# Fitting an antibody Fv to a DUF4440 domain-containing protein

The site on this DUF4440 domain-containing protein from Bacilli posed a problem of mixed chemistry. Aromatic and aliphatic side chains from helices, strands and loops lay among glutamates, histidines and arginines, so a binder had to cover nonpolar surface while accommodating the polar groups around it.

Target sequence: MKPENRESGQFIEVLHPDFKEFGMSGKVYDRSDFECIELHVAEYEISDFQVEHLAEDCRLCTYTLIDHTRHIKTNRTSIWKMHEGDWKLLFHQGTVKQDPY

Starting Fv: VH: QVQLVESGGGVVRPGRSLRLSCAASGFTLSDREMNWVRQAPGKGLEWVAYINNGGSNKYYRDSVKGRFTISRDDSKNTLYLQMNSLRTEDTAVYYCARISFVEFLPGLLYGVMDVWGLGTTVTVSS VL: DIVMTQSPLSLSVTPGEPASISCRSSQSLKDEKHFGLLDWYLQKPGHSPQLLIYLISNRYSGVPDRFSGSGSGTEYTLKISRVEAEDVGVYYCMQGAQLPPTFGQGTKLEIK

A model of the two together, with the target as the first chain:
């Protein structure tokens, strides 16, 4: 069920039509899996954020995300691509670091 | 209980300096990004400065850039705002605020100020 | 800087009645580089501000469900379905889409 106060579709527009995520469990998600999500404020910390310019229309972002509540560190990869004049998130992957926080 | 307590405010003349402290309890400051936000008497809220984890990135509103320095001492769980060359328009209650995050899409984080300090008053007058 | 303009600046409401506060941004908060990142804060009399609504419409932990937020582009609204005495204070919208983050001038809510 969609949250009552969330503006429908606004955040989904950031996702590329061909968006794909490899979740930490190995499950594959696409754009439709993010149409109705509940949001929560959490103790996250980002470190080692880097952007690489792969092409004029393509960026690779890498960083470590620390979840201080669950004591999990993940290495994160995002690929952004220009699509119809806007930057869209094409791909995301998080990999649990073997030495959990 | 999670709490932020500011101190170091006072009455000073223009051109002087003050150093504000923000003591954190109930959480580990090194895990968080922080803001300073101020409120002039009878006025609204105004963002002043930002610092990330570890202190490598700092941002300031234009009117305080070059005069104010945000810093942190994570071993003391304390955030600071060094205010130099104070002006009458810097008169305000100063709040520190803790930033927490929401992952609203995969890899997209948005920071919110979920815990605010009690405030410390700075008065700059001739 | 993005200017946030609130209306009304003051609101007097009978307990149990609805209230609505508008916030308008000087430029869209959801262009190709921004996602409509707008929050609402409440400052009760004599207190520091507290987070009420984040990301347009999401209630922070412990915020009653009589509070709701909506909007897009340049127009955003906070609604209280039935005002209670504890809701008095000054409400601020804030955009977090661009540096510097900027607040509206505030809307003072009072009980008639």
């Amino acid at each position: 069920m969609k949250p009552e106060n969330r503006e429908s579709g606004q955040f989904i527009e950031v996702l590329h039509p061909d968006f794909k995520e490899f979740g930490m469990s190995g499950k594959v998600y696409d754009r439709s899996d993010f149409e109705c999500i509940e949001l929560h404020v959490a103790e996250y910390e980002i470190s080692d954020f880097q952007v690489e310019h792969l092409a004029e229309d393509c960026r690779l972002c890498t960083y470590t995300l620390i979840d201080h509540t669950r004591h999990i560190k993940t290495n994160r990869t995002s690929i952004w691509k220009m699509h119809e004049g806007d930057w869209k998130l094409l791909f995301h992957q998080g990999t649990v670091k073997q030495d959990p926080y | 209980q999670v709490q932020l307590v500011e101190s170091g405010g006072g009455v000073v003349r223009p051109g002087r300096s003050l150093r504000l402290s923000c003591a954190a309890s109930g959480f580990t400051l090194s895990d968080r990004e922080m803001n300073w936000v101020r409120q002039a008497p009878g006025k609204g809220l105004e963002w002043v400065a930002y610092i990330n984890n570890g202190g490598s990135n700092k941002y300031y509103r234009d009117s305080v850039k070059g005069r104010f320095t945000i810093s942190r001492d994570d071993s003391k769980n304390t955030l600071y705002l060094q205010m130099n060359s104070l002006r009458t328009e810097d008169t305000a209650v100063y709040y520190c605020a803790r930033i927490s995050f929401v992952e609203f899409l995969p890899g997209l984080l948005y920071g919110v100020m979920d815990v605010w300090g009690l405030g410390t008053t700075v008065t700059v007058s001739s | 800087d993005i200017v946030m303009t609130q209306s009304p600046l003051s609101l007097s409401v009978t307990p149990g009645e609805p209230a609505s506060i508008s916030c308008r941004s000087s430029q869209s908060l959801k262009d190709e580089k921004h996602f409509g990142l707008l929050d609402w804060y409440l400052q009760k009399p004599g207190h520091s501000p507290q987070l009420l609504i984040y990301l347009i419409s999401n209630r922070y932990s412990g915020v009653p469900d009589r509070f709701s937020g909506s909007g897009s582009g340049t127009e955003y609204t906070l609604k209280i379905s039935r005002v209670e005495a504890e809701d008095v204070g000054v409400y601020y919208c804030m955009q977090g889409a661009q540096l510097p983050p900027t607040f509206g001038q505030g809307t003072k809510l009072e009980i008639k």

The structures and binding outcomes described here were all computational predictions, and none was measured. Binder residues are marked VH or VL, and their numbering is sequential along each chain rather than following an antibody scheme.

In the starting model, the long CDR-H3 loop spread across the site, from target F11 and V14 to Y44 and I46. CDR-H1 lay beside target E43, E45 and H68, while VL met target F11, V14, L39 and V41. Each trial was made on, and compared with, the best design so far, called the working design.

## Trial 1: VH S100Y + VH E103D

The paired CDR-H3 edits VH S100Y + VH E103D were disfavored by the calculation. VH S100 had only grazed target V41 and A42, whereas VH E103 had formed a salt bridge with target R76. The variant could not be placed reliably, so its contacts were unknown. Aspartate keeps the charge but is a methylene shorter and may have fallen short of the arginine, while tyrosine may have been too large for the serine's place. Either edit could have been responsible, and neither was kept.

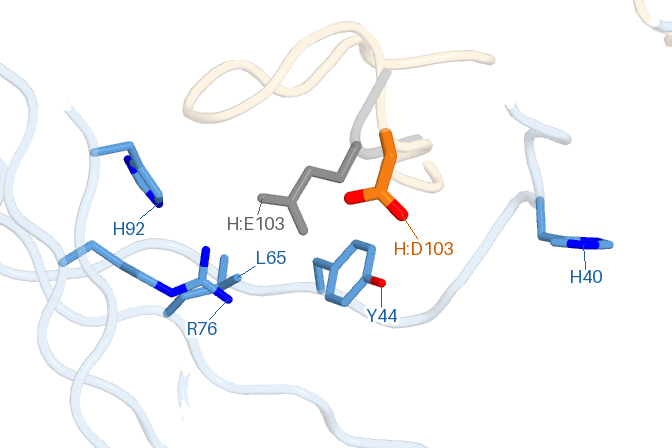
VH E103D is overlaid on the earlier design's pose near target H40, Y44, L65, R76 and H92, with the old side chain gray, the new one orange and target residues blue. Dashes in these pictures mark polar contacts in a single prediction; the text goes by what most predictions agree on, which may be fewer bonds.

## Trial 2: VH F104G

VH F104G, also in CDR-H3, was predicted to destabilize the complex. The phenylalanine had rested against target F11 and L39, and no dependable arrangement emerged without it. Glycine removes the whole side chain and loosens the backbone, so lost nonpolar contact and a floppier loop were both plausible costs. The phenylalanine stayed.

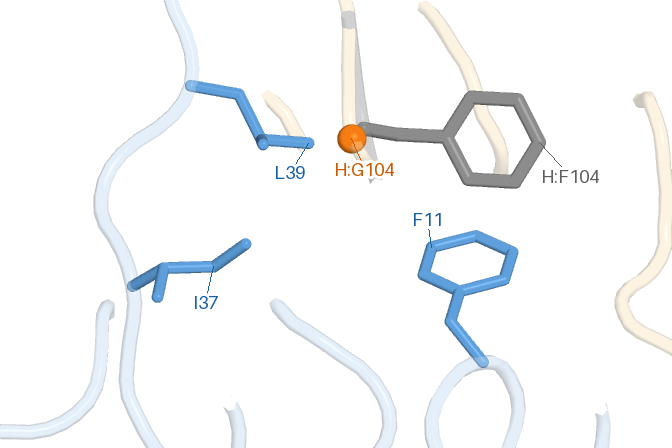
VH F104G is laid onto the earlier design's pose beside target F11, I37 and L39.

## Trial 3: VH P106T

The calculation disfavored VH P106T, in the middle of CDR-H3. Proline had nestled among target F19, E21, F34 and H92, a largely aromatic setting suited to its compact, nonpolar ring. The threonine variant's position was uncertain. I suspect that it gave up both that fit and the backbone restraint of proline, while adding a hydroxyl in need of a partner. The edit was dropped.

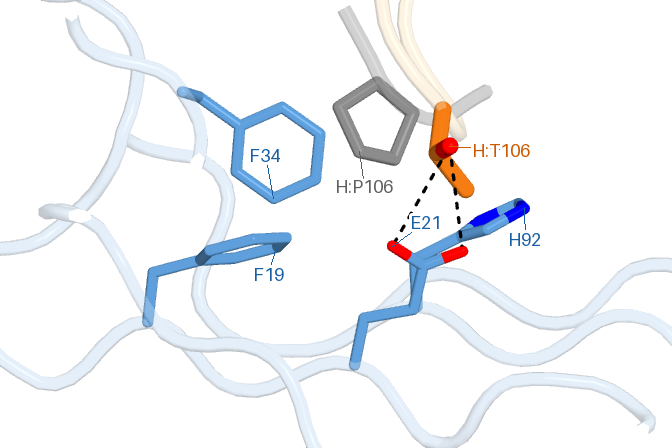
VH P106T is shown among target F19, E21, F34 and H92.

## Trial 4: VL I56N

In CDR-L2, VL I56N left the predicted stability about the same. Isoleucine had only brushed target Q10, and asparagine made no persistent contact with the target. With so little of the side chain engaged, exchanging a hydrocarbon for an amide apparently mattered little. The working design kept its isoleucine.

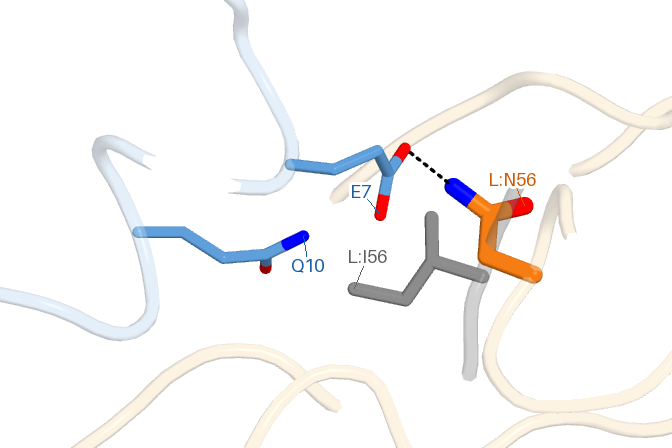
VL I56N appears with target E7 and Q10.

## Trial 5: VH G107L

The CDR-H3 edit VH G107L was predicted to make the complex less stable. The glycine backbone had hydrogen-bonded to target Y63, and the leucine variant gave no trustworthy model for comparison. Glycine permits close approach and backbone angles that other residues resist, so leucine may have crowded the target or reshaped the loop. It was not carried forward.

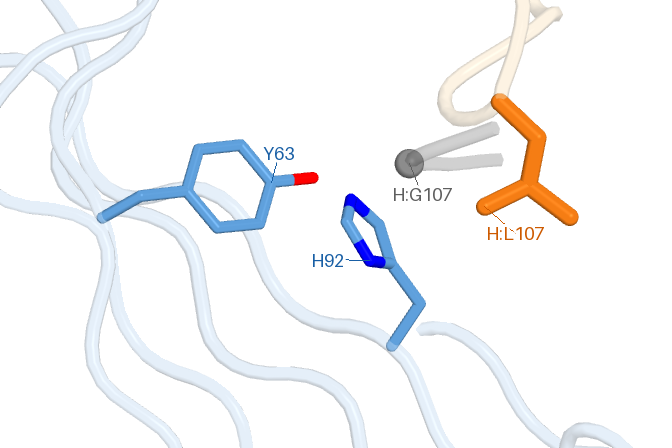
VH G107L is superimposed on the earlier design's pose next to target Y63 and H92.

## Trial 6: VL S57Q

VL S57Q, in CDR-L2, was neither favored nor disfavored by the calculation. Serine had skimmed target N5, R6 and E7, and glutamine reached only E7, just as lightly. Nearby, VL L55 lost its contact with target F11 without an evident net cost. This looked like a tolerant edge of the interface, and the starting Fv remained the working design.

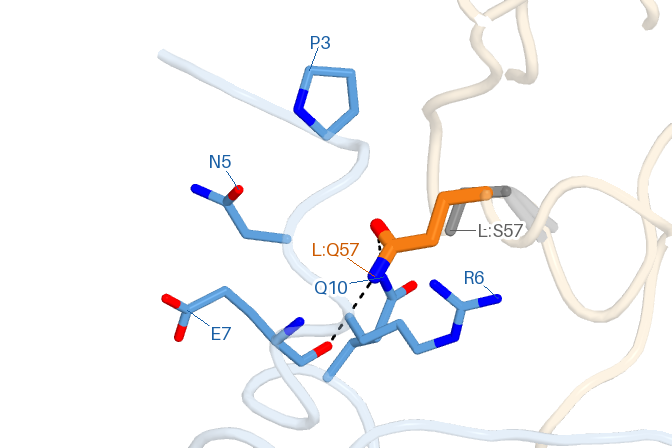
VL S57Q is drawn alongside target P3, N5, R6, E7 and Q10.

## Trial 7: VH L109F + VL N58V

Together, VH L109F + VL N58V were predicted to stabilize the complex greatly. In CDR-H3, leucine had lain against target Y44 and I46. Phenylalanine kept those partners and also reached target Y63 and L65, as though its broad ring filled this aromatic and aliphatic patch more completely. In CDR-L2, valine met target L39 just as asparagine had, but offered it a hydrocarbon surface in place of an amide.

The surroundings adjusted too: VH S100 settled against target V41, VH V112 lost its contact there, and the hydrogen bond from VH G107 to target Y63 disappeared. Better nonpolar packing was a reasonable explanation, although the credit could not be divided between the edits. Both entered the working design.

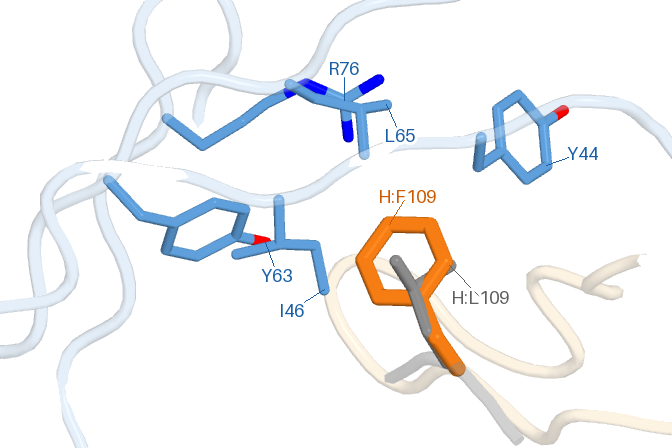
VH L109F is shown with target Y44, I46, Y63, L65 and R76.

## Trial 8: VH F104I + VL Y54Q

The calculation strongly disfavored VH F104I + VL Y54Q. In the working design, VH F104 leaned on target L39, while the framework residue VL Y54 hydrogen-bonded to that leucine's backbone and covered target V41. The variant had no reliable placement. Removing both rings probably undermined the hold on this target loop, since isoleucine lacks the reach of phenylalanine and glutamine lacks the flat face of tyrosine. Their separate costs were unknown, and both edits were discarded.

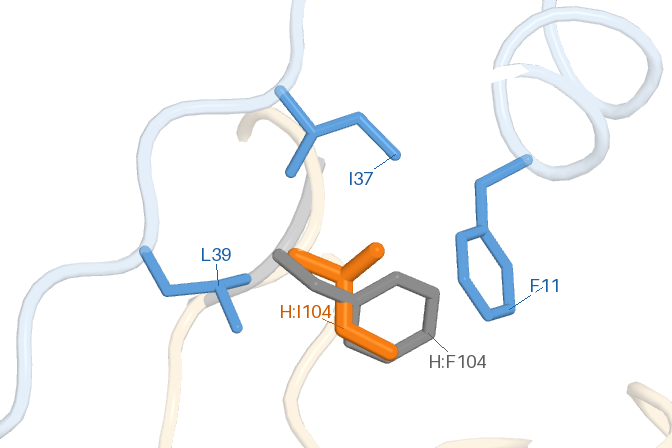
VH F104I is seen beside target F11, I37 and L39.

## Trial 9: VH V102Q

A large destabilization was predicted for VH V102Q in CDR-H3. Valine had sat against target L39, H40 and V41, but the glutamine variant was too uncertain in position for its contacts to be read. A longer, flexible, polar side chain was presumably a poor substitute for a compact branched one against this loop. Valine was retained.

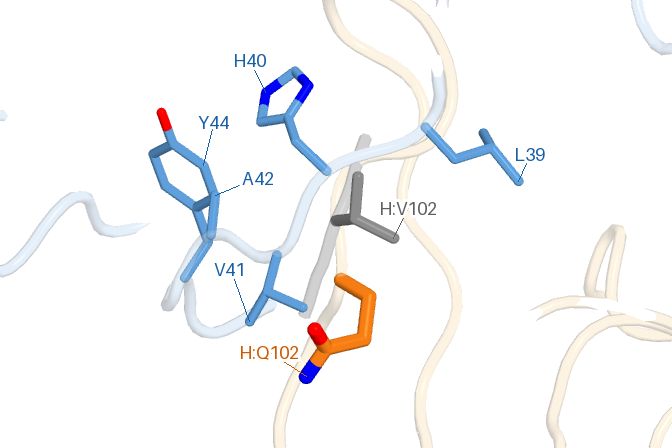
VH V102Q is pictured with target L39, H40, V41, A42 and Y44.

## Trial 10: VH D31Y

VH D31Y, in CDR-H1, was favored by the calculation. Aspartate had contacted target H68 and hydrogen-bonded to it, but had also held a negative charge close to target E43. Tyrosine stayed against the histidine, without the hydrogen bond or the charge. Relief of repulsion, perhaps helped by a broader surface against the histidine ring, seemed to outweigh the lost bond. The edit joined the working design.

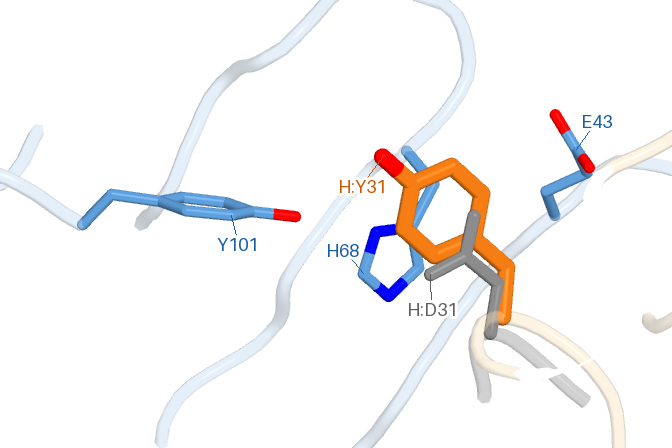
VH D31Y is displayed near target E43, H68 and Y101.

## Trial 11: VH R32H

The neighboring CDR-H1 edit, VH R32H, was predicted to stabilize the complex. Arginine had lain against target E43 and formed a salt bridge with it. Histidine kept the contact and made a hydrogen bond instead, and over in CDR-H3 the bond from the VH G107 backbone to target Y63 returned.

The local contacts alone did not explain why surrendering a salt bridge should help. Such bridges can repay little of the cost of desolvating and ordering a long charged side chain, so histidine may have satisfied the glutamate more cheaply. It was carried forward.

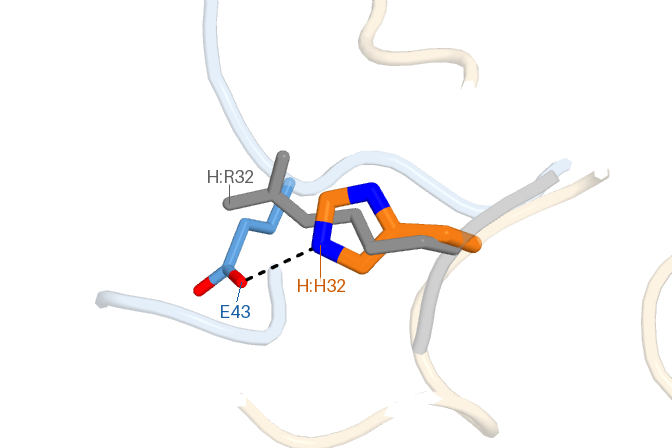
VH R32H is shown next to target E43.

## Trial 12: VH F101L

Predicted stability was essentially unchanged by VH F101L in CDR-H3. Phenylalanine had contacted target Y44 and shared a main-chain hydrogen bond with target A42. Leucine met target Y44 and I46 but lacked that bond, and a salt bridge appeared elsewhere between VL K30 and target E13. The gains and losses may have cancelled, and the ring itself seemed dispensable. The working design kept phenylalanine.

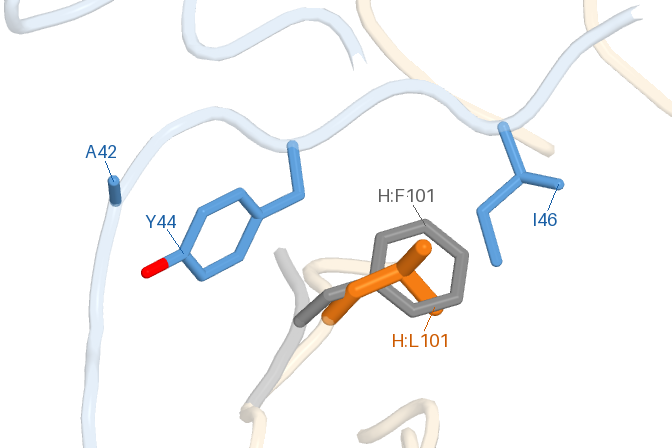
VH F101L appears among target A42, Y44 and I46.

## Trial 13: VL K33Y

The calculation was indifferent to VL K33Y in CDR-L1. Lysine had found no lasting partner on the target, whereas tyrosine lay against target W80 and W87. The contacts did not explain why this attractive aromatic pairing brought no advantage, a reminder that added contact need not improve a prediction. The edit was not adopted.

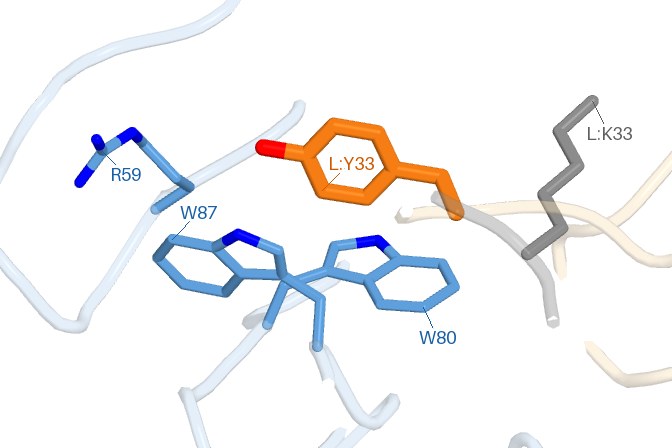
VL K33Y is drawn with target R59, W80 and W87.

## Trial 14: VH V102Y

VH V102Y, in CDR-H3, was heavily disfavored by the calculation. Valine had been contacting target L39 and H40. Tyrosine lost both and met target V41 instead, and the hydrogen bond between VH G107 and target Y63 was lost as well. Glutamine and tyrosine are both larger and more polar than valine, so the two results together suggested a snug space suited to a small hydrophobic group. Valine again stayed.

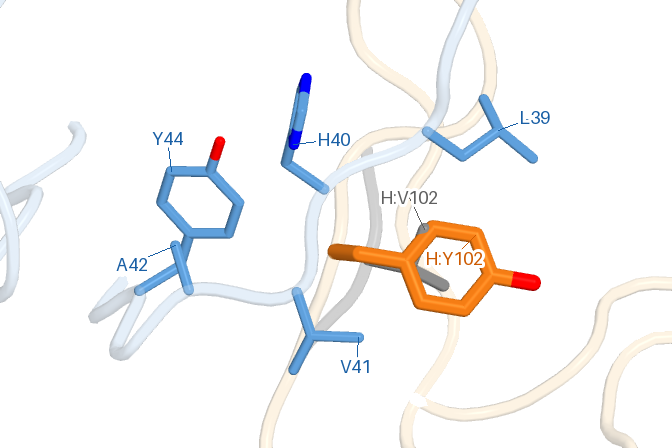
VH V102Y is seen alongside target L39, H40, V41, A42 and Y44.

## Trial 15: VH S100L + VH D114I

VH S100L + VH D114I, at opposite ends of CDR-H3, were predicted to destabilize the complex severely. Serine had made only glancing contact with target V41 and A42, and aspartate with V41, and the variant could not be positioned with any certainty. Such slight contacts did not account for so large an effect. Residues at the base of CDR-H3 often help set its shape, which these hydrophobic replacements may have disturbed, but neither was tested alone. The pair was rejected.

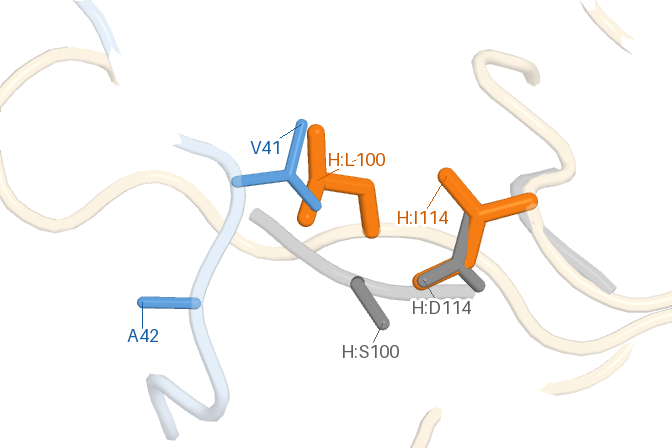
VH S100L + VH D114I are overlaid on the earlier design's pose near target V41 and A42.

## The design with VH D31Y + VH R32H + VH L109F + VL N58V

The best design overall was the working design reached in trial 11, carrying VH D31Y + VH R32H + VH L109F + VL N58V. The calculation strongly favored it over the start, and its interface was modelled with confidence.

Final Fv: VH: QVQLVESGGGVVRPGRSLRLSCAASGFTLSYHEMNWVRQAPGKGLEWVAYINNGGSNKYYRDSVKGRFTISRDDSKNTLYLQMNSLRTEDTAVYYCARISFVEFLPGLFYGVMDVWGLGTTVTVSS VL: DIVMTQSPLSLSVTPGEPASISCRSSQSLKDEKHFGLLDWYLQKPGHSPQLLIYLISVRYSGVPDRFSGSGSGTEYTLKISRVEAEDVGVYYCMQGAQLPPTFGQGTKLEIK

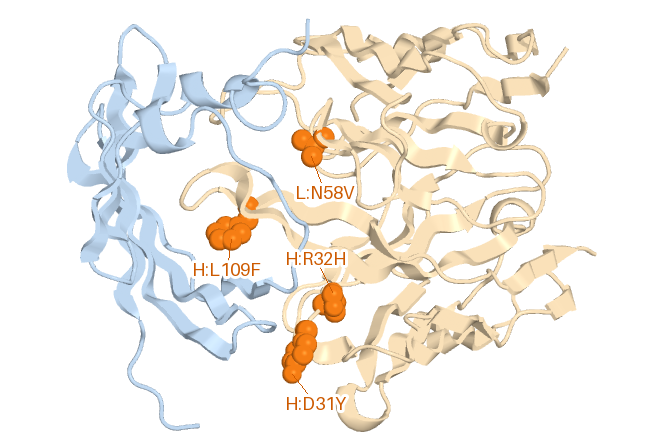
The whole final complex is shown with the target pale blue, the binder pale orange and the side chains that differ from the start as orange spheres.

## What the predictions favored against this target

CDR-H3 carried most of the modelled interface, and the predictions favored nonpolar side chains sized to each position. They preferred compact VH V102 against target L39 and H40, and aromatic VH F104 against target F11 and L39. VH F109, spanning target Y44, I46, Y63 and L65, was favored in combination with VL V58 against target L39. VH P106 and VH G107 were preferred to the replacements tried, probably in part for loop shape. VH L105, VH L108 and VL F35 covered further hydrophobic surface but were never varied.

Beside target E43 and H68, the calculation favored polar rings, tyrosine at VH 31 and histidine at VH 32, over the original charged residues. The salt bridge from VH E103 to target R76 and the ring of VL Y54 on target V41 looked worth preserving, although that evidence came from paired edits. VH 101 and VL 33, 56 and 57 tolerated the substitutions tried, without benefit.

The predictions argued against an acidic side chain near target E43, a larger or more polar one at VH 102, loss of the side chain at VH 104, and bulk at VH 107. More tentatively, they argued against placing large hydrophobic groups at the base of CDR-H3.